Side-chain swaps in a nanobody designed against a Kitasatospora carrier domain-containing protein

Target sequence: MNDPETRESVRAAWTAVLKAEPTSEEDNFFTAGGDSLGVVDLMERVEAALGIEFPLEAVFLDGRFGTVVAECSTRRAAASAGRS

Starting nanobody sequence: QVQLQESGGGLVQAGGSLRLSCAASGRTDNILAMGWFRQAPGKEREFVAAILWRGGRTKYVDSVKGRFTISRDNSKNTVYLEMNSLKPEDTAVYYCGALVLEEGDSGEPEVYTYWGQGTQVTVSS

Co-folded model of the target and the binder:
């Protein structure tokens, strides 16, 4: 997925919540120090930045930075396509 | 390290209600989230609902919003799915899942997903 605007928005939110930059696509939000309240904070920041519904199921199934970015990009593309 | 036991499935008429329960046992100190997925015959497993363990934020698939409610018992490691206004398309095996933070083989934190055995929900027209 090559969507640099979405990636940057997720990276910024992730960094704001965890107080640390993601080090790779494989970083898991929870093993990087996040908790359930941190996921709520991440969700709210990403939704505000991108105007999408945050893909909580991606965190549940995987939780990796790259996966969250990819799923956010998919939802952002779907939201744009649905506008008239 | 975590065992999930589901209950509450069954056969109901369209428009009816069921309440599913899932109790987690074992090494449950660091449950991060629990949720429900479902799989109808010939289809892939579909996300239904999830709840974050701290903070209590919930998420639902669009097709169940307003009809299903996920909740948890704050004093237990138990999640519930209250299903109302059931439709034949809700027919599926419902699986409980739990996302758990555990210490891995090398002492590093790792995240594991545990699944229950599933409980059948059948909605007849």
């Amino acid at each position: 997925m090559n969507d640099p605007e979405t990636r940057e928005s997720v990276r910024a939110a992730w960094t704001a919540v965890l107080k640390a930059e993601p080090t790779s696509e494989e970083d898991n939000f929870f093993t990087a120090g996040g908790d359930s309240l941190g996921v709520v904070d991440l969700m709210e920041r990403v939704e505000a930045a991108l105007g999408i519904e945050f893909p909580l199921e991606a965190v549940f199934l995987d939780g990796r930075f790259g996966t969250v970015v990819a799923e956010c990009s998919t939802r952002r593309a779907a939201a744009s396509a649905g506008r008239s | 390290q975590v065992q999930l036991q589901e209950s509450g499935g069954g056969l109901v008429q369209a428009g009816g209600s069921l309440r599913l329960s899932c109790a987690a046992s074992g090494r449950t100190d660091n449950i991060l989230a629990m949720g429900w997925f479902r799989q109808a015959p010939g289809k892939e497993r579909e996300f239904v609902a999830a709840i974050l363990w701290r903070g209590g934020r919930t998420k639902y698939v669009d097709s169940v919003k307003g009809r299903f409610t996920i909740s948890r018992d704050n004093s237990k490691n138990t999640v519930y799915l209250e299903m109302n206004s059931l439709k034949p398309e809700d027919t599926a095996v419902y699986y409980c899942g739990a996302l758990v933070l555990e210490e891995g083989d090398s002492g590093e934190p790792e995240v594991y997903t545990y699944w229950g055995q599933g409980t059948q929900v059948t909605v007849s027209s």

The target is a carrier domain-containing protein from Kitasatospora, and the site is mostly helical. The target's F30, L56, F60 and L61 offer hydrophobic surface, while its D35, S36 and E53 offer polar groups. The nanobody meets this site with its three binding loops, CDR1 to CDR3, and part of its framework. Residues are numbered sequentially along each chain, not by an antibody scheme. All structures and binding effects described here are computed, and none is measured in a laboratory.

R54→P, in the binder's CDR2, is predicted to bind about as well as the start, which stays in place. Arginine forms a salt bridge with target D35 and rests against target S36 and L37. Proline keeps only the packing, which suggests that the salt bridge adds little.

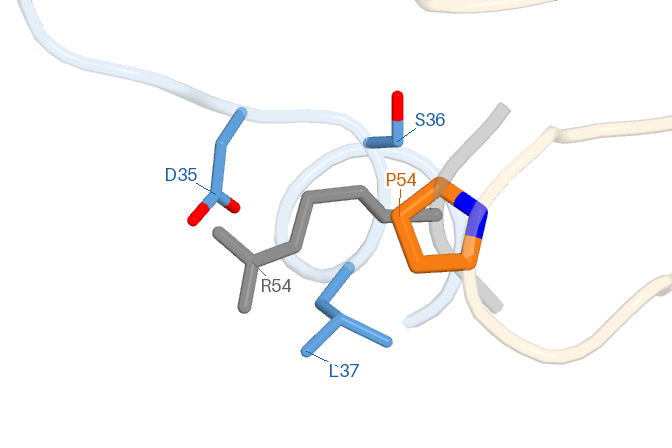
R54→P beside target D35, S36 and L37, with the old side chain in gray, the new one in orange and target residues in blue. Only one of the repeated predictions is pictured each time, with dashes for its possible hydrogen bonds; only those that persist from model to model count as bonds in the text.

Pairing R54→H with E110→D in CDR3 is computed to be neutral, and neither swap is kept. Histidine loses the bridge to target D35 and only grazes target S36 and L37, while either acid at binder position 110 hardly reaches target T31. Binder K59 gains a salt bridge with target E53, which might offset the losses.

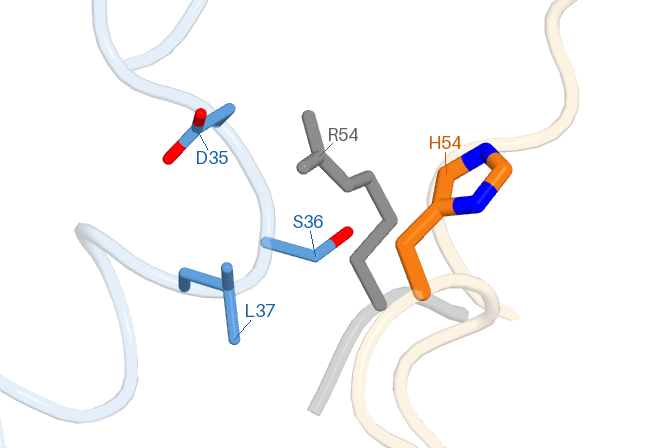
R54→H beside target D35, S36 and L37.

The design with L52→N in CDR2 and L101→S in CDR3 is predicted to bind worse than the start and is dropped. Binder L52 lies against target V39 and L56, whereas L101 only brushes target T31. The variant cannot be placed reliably, so its contacts are unknown. A polar amide facing hydrophobic residues is a plausible cost, but the two swaps cannot be separated.

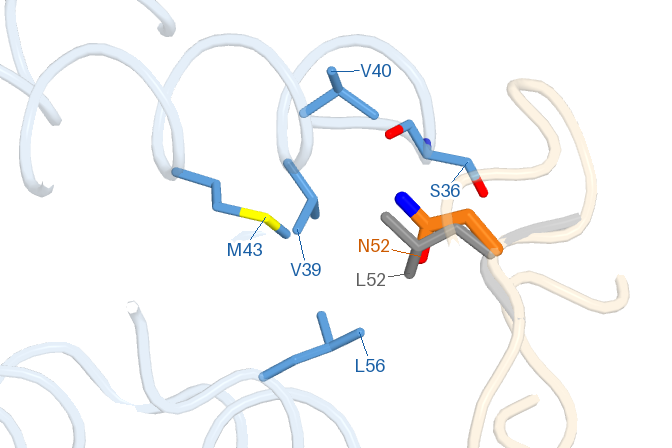
L52→N, laid onto the earlier design's pose, with target S36, V39, V40, M43 and L56.

W53→L in CDR2 is expected neither to help nor to hurt, so tryptophan stays. Both side chains make only marginal contact with target S36, and the large ring apparently contributes little to the interface.

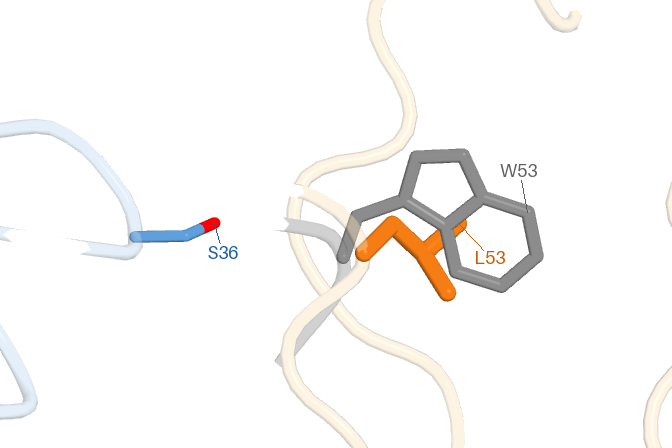
W53→L beside target S36.

In CDR1, L32→Y leaves predicted binding about the same and is not adopted. Leucine sits against target F30 and hydrogen-bonds through its own backbone to target S36. Tyrosine keeps the F30 contact and reaches target D35 but loses that bond, seemingly an even trade.

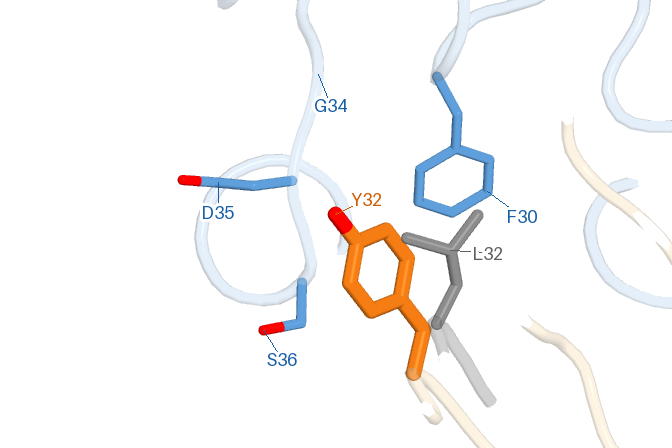
L32→Y with target F30, G34, D35 and S36.

P109→T in CDR3 is neither favored nor disfavored by the calculation, and the start remains the best design so far. Proline rests on target T31, which threonine scarcely meets, so this contact appears dispensable.

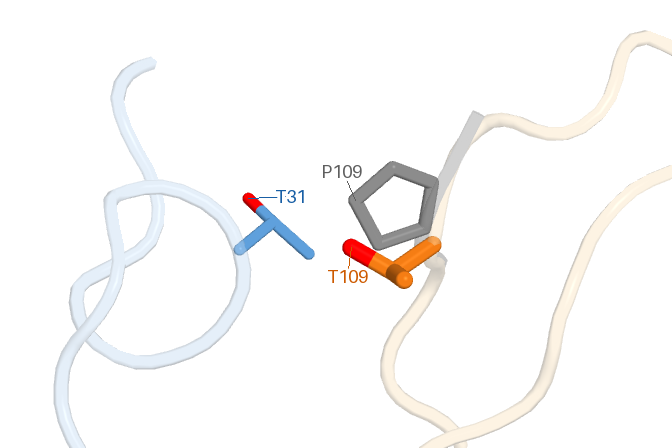
P109→T beside target T31.

Combining L32→S with K59→M in CDR2 is computed to be unfavorable, and both swaps are discarded. In the start, binder L32 contacts target F30 and S36, while binder K59 hydrogen-bonds to the backbone of target F54 and lies along target L56. No dependable model of the new complex emerges. Serine offers less surface for packing and methionine cannot donate lysine's hydrogen bond, so either could be responsible.

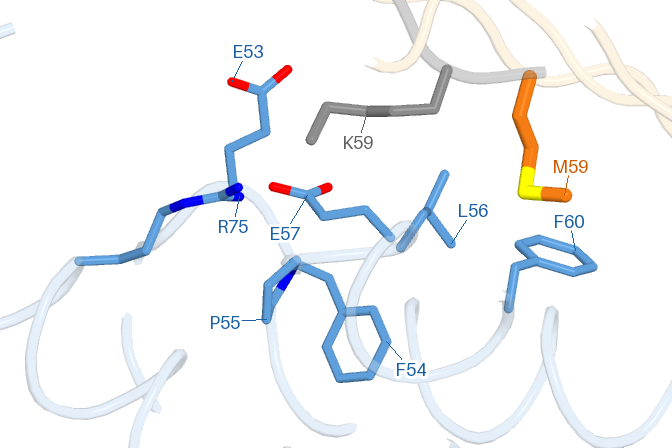
K59→M among target residues including E53, F54, L56 and E57.

With A98→H in CDR3, predicted binding is essentially unchanged, and alanine is retained. Both residues only skim target F60, so the added bulk makes no substantial new contact.

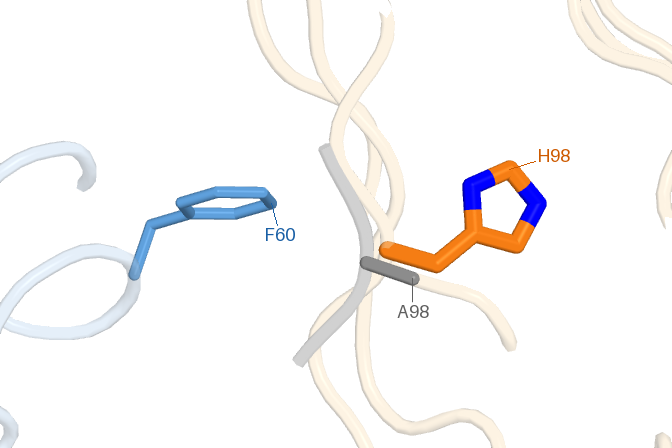
A98→H beside target F60.

V111→P in CDR3 is favored by the calculation and gives the new best design so far. Valine is at the edge of contact with target N28, F30 and T31, whereas proline settles against N28 and F30. The closer fit, perhaps aided by proline's stiffening of the loop, seems to outweigh a lost contact between binder L99 and target F60.

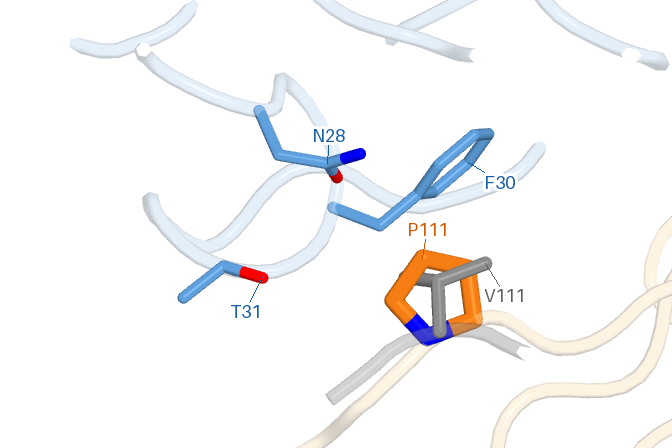
V111→P with target N28, F30 and T31.

Added to that design, T113→I in CDR3 is predicted to bind far better and is carried forward. Threonine touches target F60 and hydrogen-bonds to its backbone. Isoleucine gives up the bond but covers both target F60 and L61, and binder L99 regains its contact with F60. Burying this hydrophobic patch is probably worth more than the polar interaction.

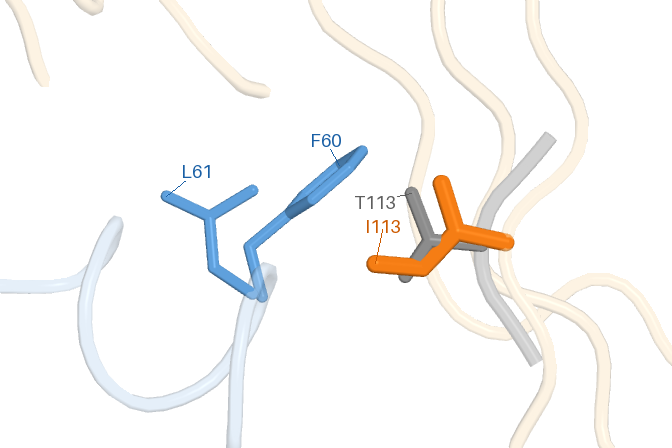
T113→I with target F60 and L61.

L32→E is expected to help, and it joins P111 and I113 in the best design so far. Where leucine leans on target F30 and bonds to target S36 through its own backbone, glutamate lies against target D35 and S36 and hydrogen-bonds to both the backbone and side chain of S36. Nearby, binder L52 gains contact with that serine, and binder R54 exchanges packing against it for a backbone hydrogen bond. Binder L101 now meets target F30. The richer hydrogen bonding, which tyrosine does not provide, may explain the gain despite the neighboring negative charge of target D35.

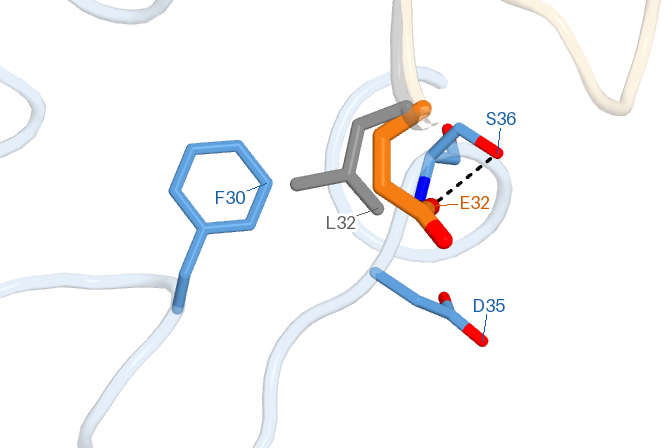
L32→E with target F30, D35 and S36.

R54→S is computed to make no real difference on this background, so arginine stays. Serine loses the salt bridge to target D35, keeps the backbone bond to target S36 and the contact with target L37, and adds packing and a side-chain hydrogen bond to S36. As with proline and histidine, the bridge appears replaceable.

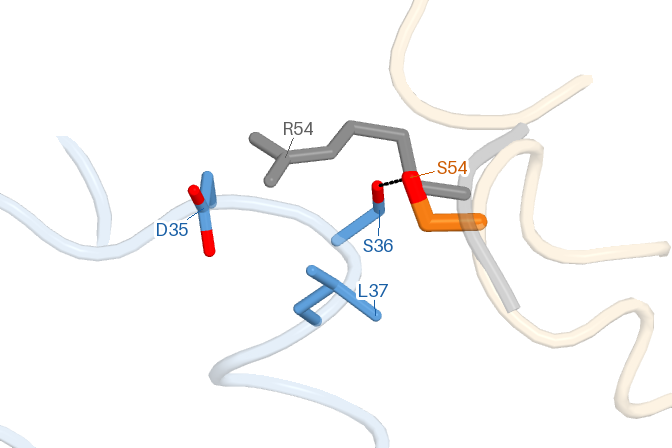
R54→S with target D35, S36 and L37.

Together, A33→L in CDR1 and L101→T in CDR3 are computed to be favorable, and both are kept. Alanine reaches only target F60, while leucine spans target L56 and F60. Threonine preserves its predecessor's contact with target F30. Elsewhere, binder E32 shifts its packing from target S36 to F30, binder P109 picks up target T31, and binder I113 loses target F60. Fuller coverage of the hydrophobic surface by L33 is a reasonable explanation, though neither swap is tested alone.

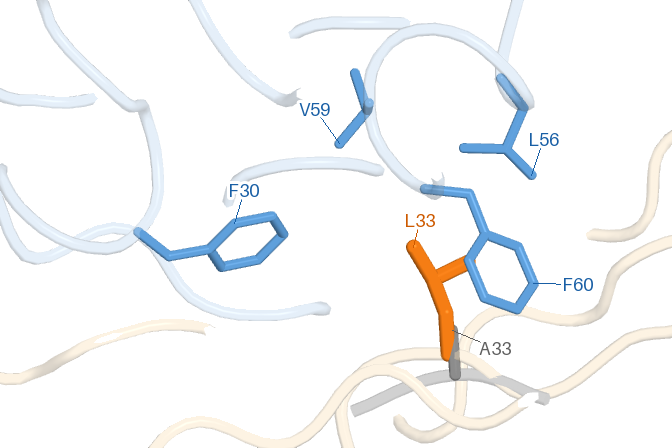
A33→L with target F30, L56, V59 and F60.

L99→Y in CDR3 is strongly disfavored by the calculation and is rejected. Like leucine, tyrosine contacts target F30 and F60, and it adds a hydrogen bond to target N28. Binder L33 gains contact with target F30 while binder P111 loses it. The contacts alone do not explain so large a penalty, but the bigger, polar-tipped ring may crowd a space that leucine fits.

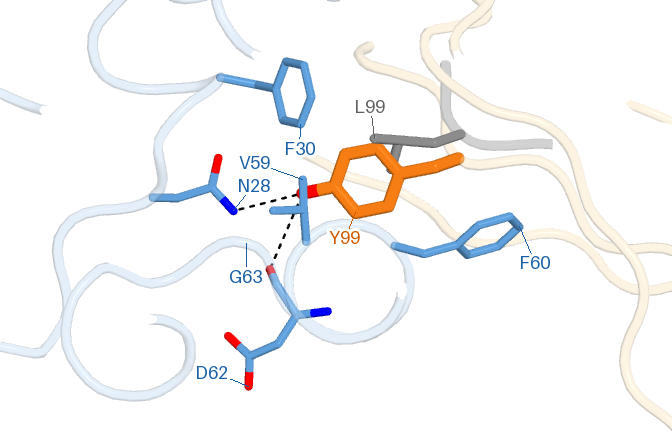
L99→Y among target residues including N28, F30, V59 and F60.

L33→T with R54→Q is expected to hurt, leaving the best design so far unchanged. Threonine keeps target F60 but no longer reaches target L56. Glutamine trades the bridge to target D35 for packing and another hydrogen bond at target S36, and binder I113 recovers target F60. Because glutamine's contacts match those of the neutral serine swap, the shorter, more polar residue at position 33 is the likelier cause, although this design does not isolate it.

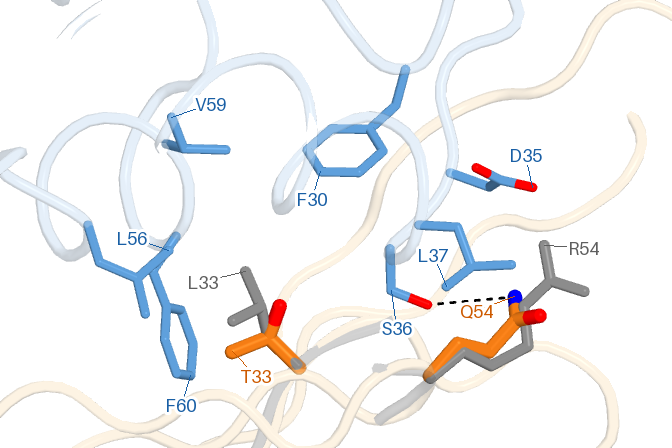
R54→Q and L33→T among target residues including F30, D35, S36, L37, L56 and F60.

The design carrying G55→I in CDR2 and L99→R is predicted to bind far worse and is set aside. Glycine is barely within reach of target L37 and V40, whereas isoleucine presses on both and on target S36. Arginine keeps leucine's contacts with target F30 and F60 and hydrogen-bonds to the backbone of target F60, L61 and D62. Binder L33 gains target F30, but binder L52, R54 and T101 lose their packing against target L56, L37 and F30, respectively. A charge between aromatic rings may be costly, and extra bulk at either position may displace neighboring contacts.

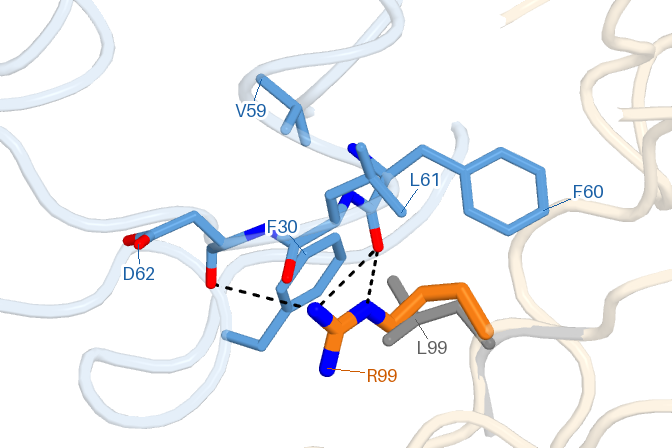
L99→R with target F30, V59, F60, L61 and D62.

The best design overall carries L32→E, A33→L, L101→T, V111→P and T113→I, and it is predicted to bind far better than the start, with a confidently modelled interface.

Final nanobody sequence: QVQLQESGGGLVQAGGSLRLSCAASGRTDNIELMGWFRQAPGKEREFVAAILWRGGRTKYVDSVKGRFTISRDNSKNTVYLEMNSLKPEDTAVYYCGALVTEEGDSGEPEPYIYWGQGTQVTVSS

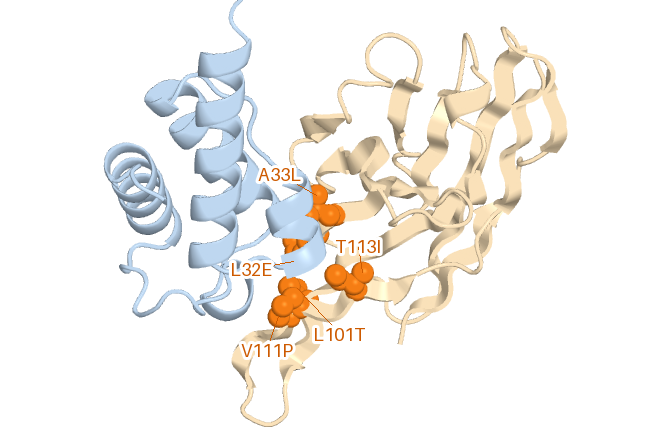
The whole final complex, with the target in pale blue, the binder in pale orange and side chains that differ from the start as orange spheres.

The predictions favor a binder that covers the target's F30, L56, F60 and L61 with well-fitted hydrophobic side chains. On the binder, that means isoleucine at 113, proline at 111, leucine at 99 and probably leucine at 33 and 52, supported by framework F37 and W115. Beside this patch, they favor glutamate at binder position 32, accepting a hydrogen bond from the backbone of target S36. In the final model, binder R57, K59 and K65 also form salt bridges along the target's acidic E44, E47 and E53, though no swap isolates their value.

Binder position 54 tolerates varied side chains, and the swaps tried at 53, 98, 109 and 110 make little predicted difference. The calculation argues most strongly against a bulkier, more polar residue at binder position 99. With less certainty, since the evidence comes from paired swaps, it also argues against replacing the leucines at 33 and 52 with polar residues. Added hydrogen bonds are not expected to make up for a poorer fit on the target's hydrophobic patch.